# Substitutions in a minibinder against the ribonuclease P protein component

The target was the ribonuclease P protein component from Lewinellaceae.

Target sequence: MSFKLHNGERLKSRKEIGRLFSRKSKSATSYPIRAVYGWAGEPRSEFPVQVTFVVPKRRFKRAVDRNRIKRLMREAYRLHKDELALPQVPGDGEQLAVLFMYTGKEEMDFSYLERKMVKVLKGIKG

Starting binder sequence: QPIPFEESAEEYELMLDLMKDIRNGNADDVDGLELNGDITAEEYKPYYDEVLSNYKELLRRQAQ

Predicted complex (target, then binder):
């Protein structure tokens, strides 16, 4: 049974994505998925978590391949987002921002990505 | 909490490429959605410079 990934759960803010590359951000990795995460500077929706998915052009030259990998990661997240344990956070309305980067050198099948996404989600600590 | 030090030169290069794309609003590498909001050069530069500094330090260590 699949859960919907609402548009409000999508991380689209350039400012918030940029903040994820600061030293204060954390990461969780299970090859071929790396999650970079941190708390948003201000909430952008009612959802507690916003996520985005990245596949580097340097490793995958064809847009169709990158889009397929992004779709698989998004589906794996959508199915298992309940594995993400929200940390205890003071204050109402705070939002976690997560960027999932595909670090693999080749495409993987969905079942493999699904298992790795679950491991990454369990590794995210607030 | 320990943070793994497993970044390679290639991973820093991927991050720097991504940061340039996000700064310019290019979503090709990002989840297919149009990125929104403006970010000024002053706001973005410290983040970019930090990653660039870590990359340069890695390269310096590898040349030793």
């Amino acid at each position: 049974m699949s859960f919907k990934l609402h548009n409000g759960e999508r991380l689209k803010s350039r400012k918030e994505i940029g903040r994820l590359f600061s030293r204060k951000s954390k990461s969780a990795t299970s090859y071929p998925i790396r999650a970079v995460y941190g708390w948003a500077g201000e909430p952008r929706s009612e959802f507690p978590v916003q996520v985005t998915f990245v596949v580097p052009k340097r490793r995958f030259k064809r847009a169709v391949d990158r889009n397929r990998i992004k779709r698989l990661m998004r589906e794996a997240y959508r199915l298992h987002k309940d594995e993400l344990a929200l940390p205890q956070v003071p204050g109402d309305g705070e939002q976690l921002a997560v960027l999932f980067m595909y670090t693999g050198k080749e495409e993987m099948d969905f079942s493999y990505l699904e298992r790795k996404m679950v491991k990454v989600l369990k590794g995210i600590k607030g | 909490q320990p943070i793994p030090f497993e970044e390679s030169a290639e991973e820093y290069e991927l991050m720097l490429d991504l940061m340039k794309d996000i700064r310019n609003g290019n979503a090709d590498d990002v989840d297919g959605l149009e990125l929104n909001g403006d970010i000024t050069a002053e706001e973005y530069k410290p983040y970019y410079d930090e990653v660039l500094s870590n990359y340069k330090e890695l390269l310096r260590r590898q040349a030793q």

All structures and binding effects described here, however plausible, were computed and not measured.

## N26->E

The first candidate, N26->E, was predicted to bind about as tightly as the starting design. In the binder's central loop, N26 had only grazed target K57, whereas glutamate formed a salt bridge with it. Binder D21 and D28 already paired with that lysine, so another acid may have had little to add. The substitution was not kept.

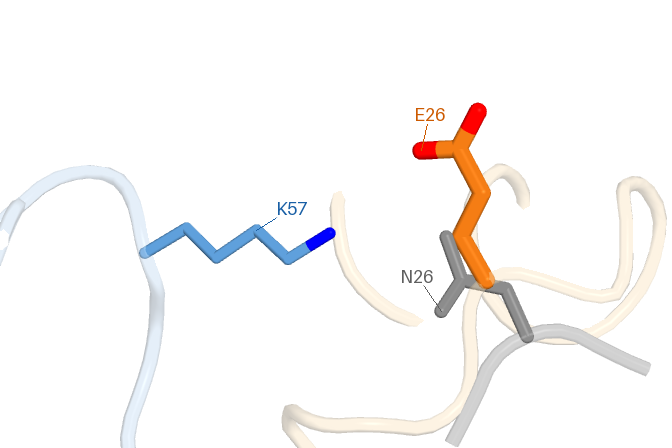
N26->E beside target K57, with the old side chain in gray, the new one in orange and the target residue in blue. Dashes in these pictures mark polar contacts in a single prediction; the text counts only contacts that most of the models share.

## D17->Y, V30->F and D31->I

Together, D17->Y, V30->F and D31->I were expected to hurt binding and were dropped. In the starting design, D17 of the first helix paired with target R58, and the backbone of loop residue V30 hydrogen-bonded to target K70. Binder D31 formed salt bridges with target R10 and R74 and a backbone hydrogen bond with target F53. The candidate could not be placed reliably on the target, so its contacts were unknown. Removing acids from this basic surface was a plausible cause, although no single substitution could be blamed.

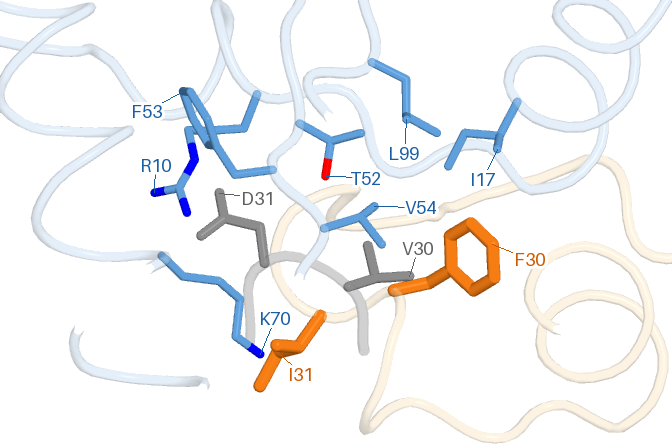
D31->I and V30->F, overlaid on the earlier design's pose, near target R10, F53, V54 and K70.

## D29->G and L33->V

Combining D29->G with L33->V left predicted binding essentially unchanged. Binder loop residue D29 had rested against target P56 and K57 and hydrogen-bonded to the backbone of V55 and K57; glycine merely brushed target K70. Valine at position 33 kept leucine's contact with target K12 but not R10. A new salt bridge between binder D28 and target R66 may have helped offset these losses. The starting design remained in place.

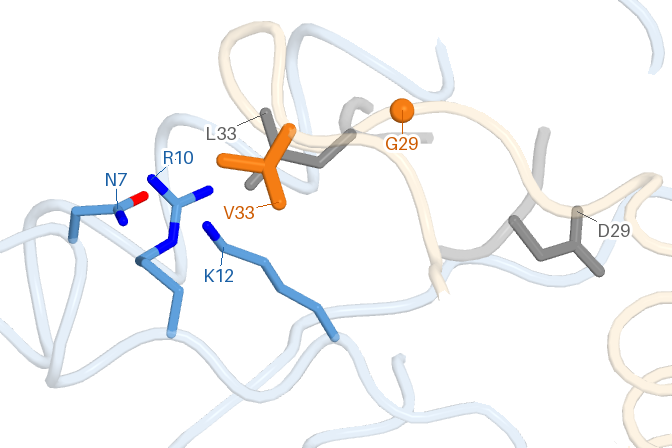
D29->G and L33->V near target N7, R10 and K12, with the old binder overlaid on the new pose.

## M19->Y and D31->L

The candidate carrying M19->Y and D31->L was predicted to bind more weakly than the starting design and was set aside. M19, in the binder's first helix, had lain against target F21, and leucine could not reproduce the salt bridges from D31 to target R10 and R74. Modelling again gave no dependable placement. This second loss involving a hydrophobic residue at position 31 suggested that the aspartate mattered, though it was not changed alone.

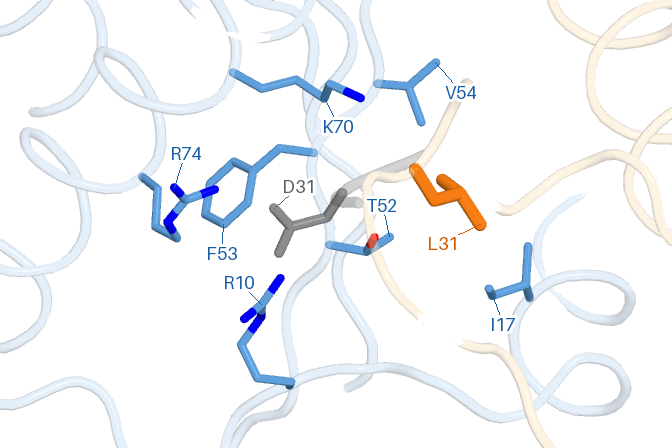
D31->L among target residues including R10, F53, K70 and R74.

## Y44->H

Y44->H was computed to be roughly neutral and was not retained. The tyrosine, in the binder's second helix, had covered target G18, while histidine made no persistent contact. Elsewhere, binder L14 reached target M101. The contact with G18 therefore appeared either minor or easily compensated.

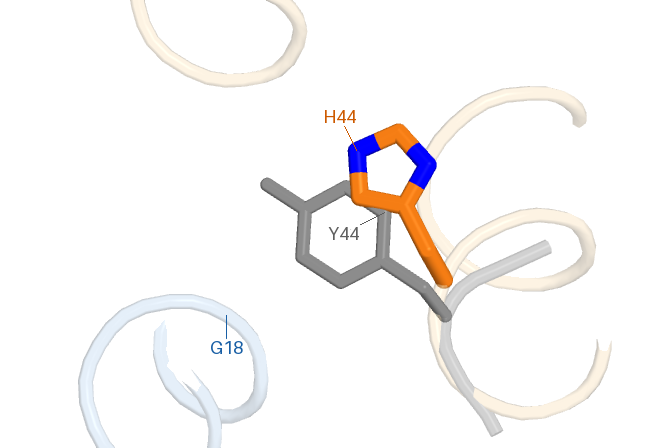
Y44->H beside target G18.

## L35->E and N36->D

Neither a predicted gain nor a loss came from L35->E with N36->D. In the binder's central loop, position 35 exchanged packing against target K12 and R14 for a salt bridge with R14. Binder N36 had paired backbone to backbone with those same residues; aspartate instead hydrogen-bonded to target S13 and the backbone of R14 and K15, and formed a salt bridge with target R44. Binder D31, however, lost its backbone bond to target F53. The loop seemed to have traded one set of interactions for a comparable one, and neither substitution was kept.

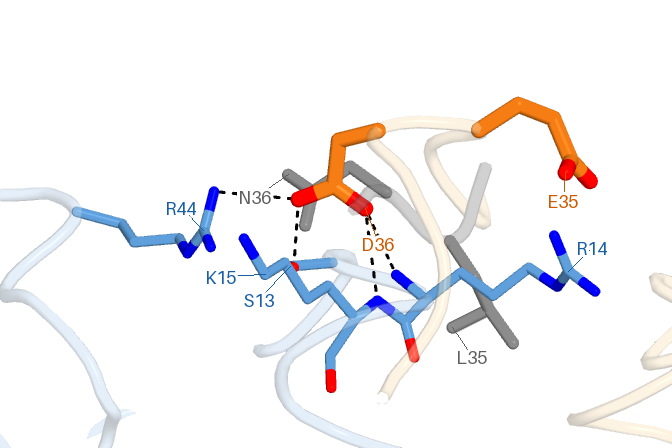
N36->D and L35->E near target S13, R14, K15 and R44, with the old binder overlaid on the new pose.

## D29->Q

With D29->Q, the binder was predicted to bind far more tightly, and this candidate became the best design so far. Glutamine made the same kinds of contact as aspartate with target V55, P56 and K57. Elsewhere, binder L18 gained packing against target M101 and binder D31 against target K70 and R74, while binder Y44 left target G18. These shifts did not readily explain so large a gain. The longer side chain may have let the loop sit more comfortably along the target's backbone.

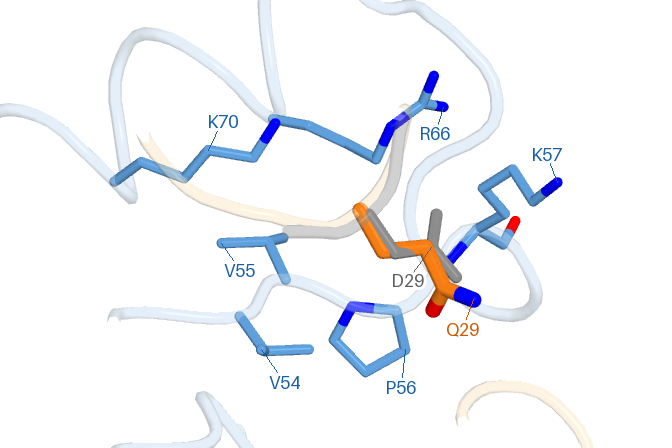
D29->Q with target V54, V55, P56, K57, R66 and K70.

## E7->F

Adding E7->F made no appreciable difference to predicted binding. In the binder's N-terminal loop, E7 had been only marginally in contact with target R34, whereas phenylalanine lay against both R34 and V36. Binder E11 also reached R34, but binder L18 lost target M101. The ring thus appeared to fit without a net benefit of its own, and the best design so far still carried only D29->Q.

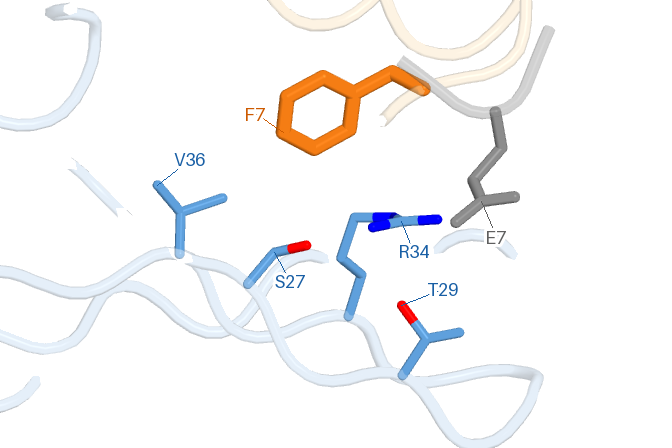
E7->F near target S27, T29, R34 and V36.

## D38->L

D38->L produced a large predicted loss and was rejected. The aspartate, in the binder's central loop, had formed a salt bridge with target R14, and leucine could only rest against that arginine. Farther away, binder E10 lost its salt bridge with target K105, and binder L18 lost target L99 and M101. New contacts from binder V30, D31 and L33 did not make up the difference. This basic patch probably needed a polar, negatively charged partner.

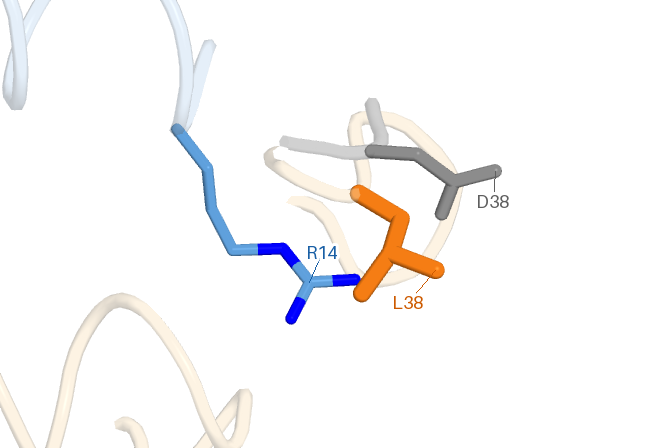
D38->L beside target R14.

## E7->F, M15->I and N54->F

The combination of E7->F, M15->I and N54->F was computed to be favorable, and all three joined Q29 in the best design so far. Binder F7 again covered target R34 and V36. In the first helix, I15 kept methionine's contact with target F21 and added M101. In the second, F54 lay against target R23, where asparagine had made no lasting contact. Binder P2 and P4 also engaged R23, although the salt bridges from binder E10 to target K105 and binder D17 to target R58 disappeared.

Broader nonpolar packing was the likely benefit. Since E7->F alone had been neutral, the gain presumably required at least one of the other two substitutions.

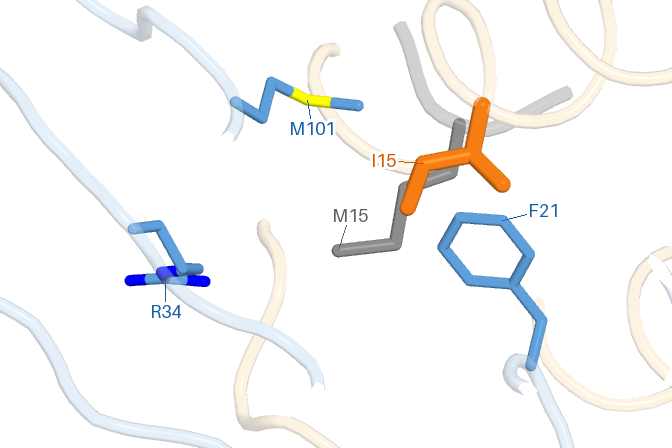
M15->I with target F21, R34 and M101.

## I3->L and E6->D

I3->L together with E6->D was expected to help, and both were carried forward. Both lay in the binder's N-terminal loop. L3 came just within reach of target R23, whereas isoleucine had had no stable partner. D6 formed a salt bridge with target R34, which the longer glutamate had only skimmed, and binder D17 regained its pairing with target R58. Better placement of the charge at position 6 was a reasonable explanation, but the substitutions were not tested separately.

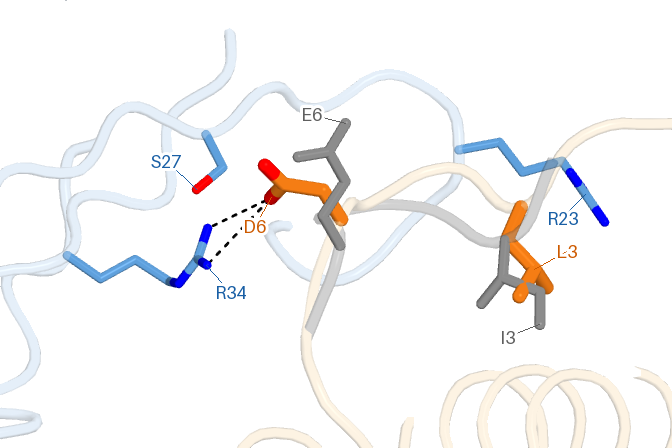
E6->D and I3->L near target R23, S27 and R34.

## Q29->E

The Q29->E candidate was predicted to bind about as well as the best design so far, which kept its glutamine. Glutamate preserved the backbone hydrogen bond with target V55, packed against V54 and K57, and formed a salt bridge with K57, while giving up contact with P56 and the K57 backbone. As glutamate matched glutamine where aspartate had fallen well short, side-chain length seemed more important here than charge.

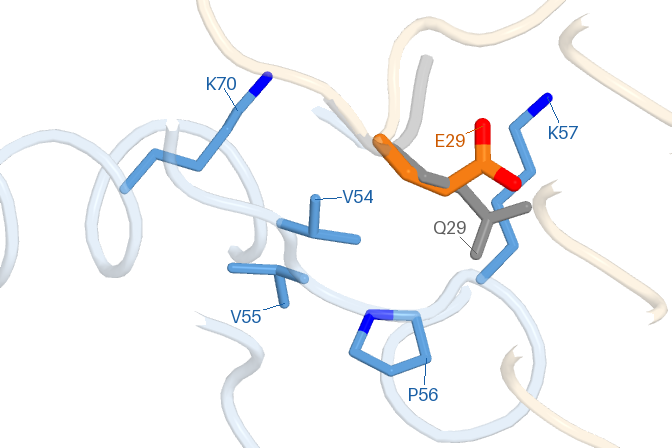
Q29->E with target V54, V55, P56, K57 and K70.

## Q29->G

Q29->G was computed to be unfavorable and was discarded. Glycine retained the backbone bond with target V55 but lost the packing against P56 and K57 and the hydrogen bond to the K57 backbone. Neighboring binder residues D28 and V30 also lost backbone hydrogen bonds, to target R66 and K70 respectively. Glycine had earlier been tolerated in place of aspartate, alongside L33->V, consistent with both short residues lacking an advantage that the longer ones supplied.

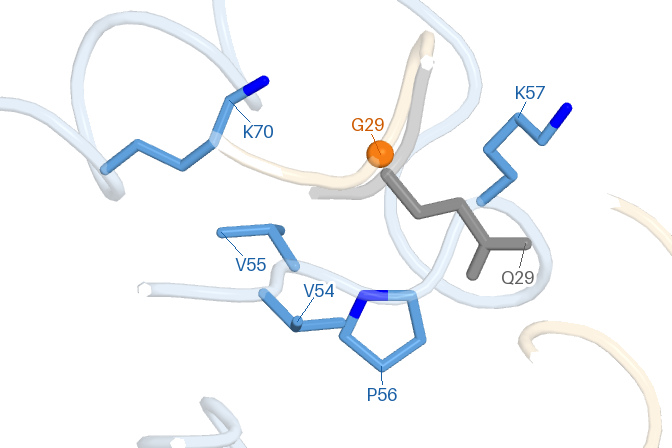
Q29->G with target V54, V55, P56, K57 and K70.

## P2->K

Predicted binding held steady with P2->K, which was not adopted. Near the binder's N terminus, proline and lysine each hydrogen-bonded to target R23 through the backbone. An interaction that did not use the side chain probably explained this tolerance.

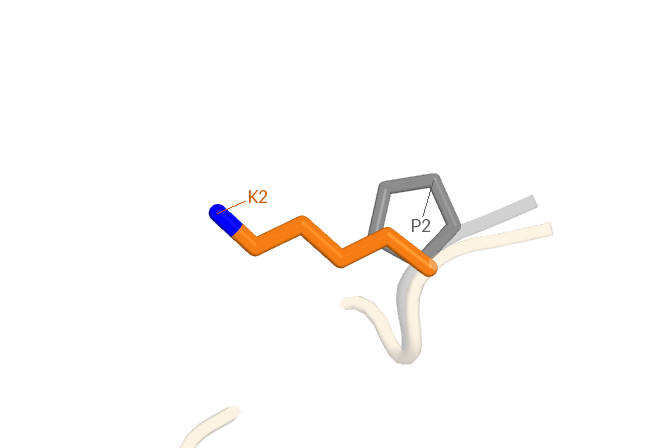
P2->K, with no target residue close enough to be drawn.

## M19->L and Y47->E

A predicted loss followed M19->L with Y47->E, and neither was kept. Binder residue 19 still contacted target F21, and residue 47, in the second helix, still lay against target G18 and R19, so the local contacts did not explain the result. At the binder's N terminus, Q1 and P2 lost target R23 and F5 lost target V36, while binder E10 and E11 gained contacts. Glutamate may have covered the target helix less well than an aromatic ring, or leucine may have fitted less well than flexible methionine.

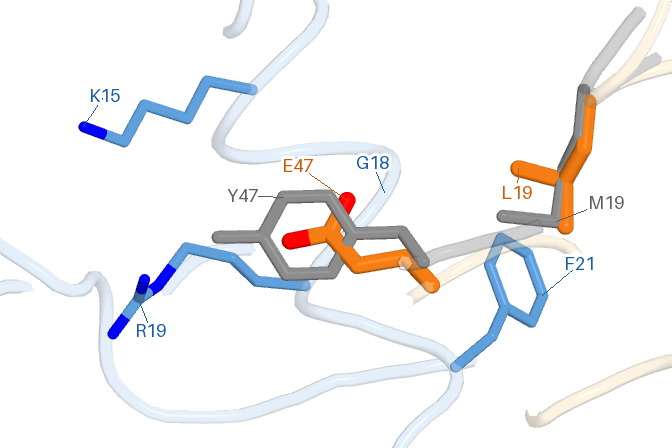
Y47->E and M19->L near target K15, G18, R19 and F21.

## D6->L and F7->M

With D6->L and F7->M, the binder was predicted to bind worse than the best design so far, so both were dropped. Leucine replaced the salt bridge to target R34 with only a glancing contact. Methionine still touched R34 but lacked phenylalanine's contact with target V36. Lost charge pairing, reduced packing or both could have accounted for the decline.

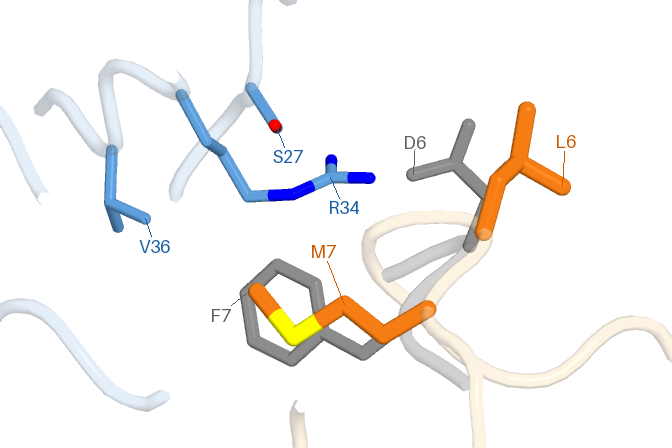
F7->M and D6->L near target S27, R34 and V36.

## The final design and the target's preferences

The best design overall carried I3->L, E6->D, E7->F, M15->I, D29->Q and N54->F. It was predicted to bind far more tightly than the starting design, and its interface was modelled with confidence.

Final binder sequence: QPLPFDFSAEEYELILDLMKDIRNGNADQVDGLELNGDITAEEYKPYYDEVLSFYKELLRRQAQ

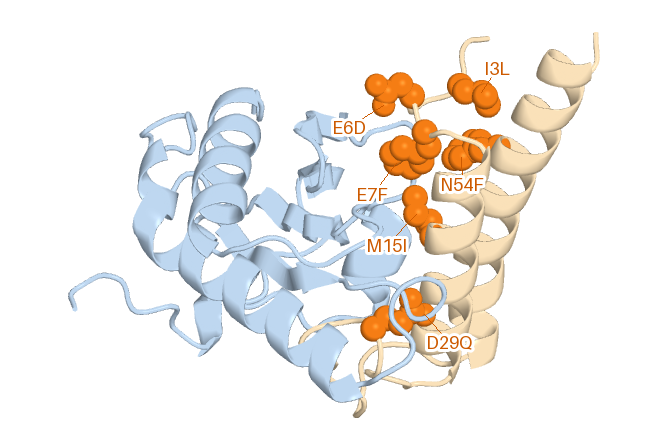
The whole final complex, with the target in pale blue, the binder in pale orange and side chains that differ from the start as orange spheres.

The predictions favored a binder that met this basic target with well-placed acids around a nonpolar center. In the final model, binder D6 and E11 paired with target R34, acids along the first helix with target K57, R58 and R59, and binder D31 with target R10 and R74. Binder D38 hydrogen-bonded to target S13 and the backbone of R14 and K15, and paired with target R44. Hydrophobic side chains at binder positions 5, 15, 18, 19 and 51 surrounded target F21, while the rings of binder F7, Y47 and F54 each lay against a target arginine. The clearest single gain came at binder position 29, where the predictions favored a long polar side chain, glutamine or glutamate, beside target V55 to K57.

The predictions argued against aspartate or glycine at binder position 29 and strongly against leucine in place of D38. With less certainty, because the substitutions came in groups, they also disfavored hydrophobic replacements for binder D6 and D31 and supported keeping F7, M19 and Y47. Extra salt bridges at positions 26, 35 and 36 brought no predicted gain, so the placement of acids appeared to matter more than their number.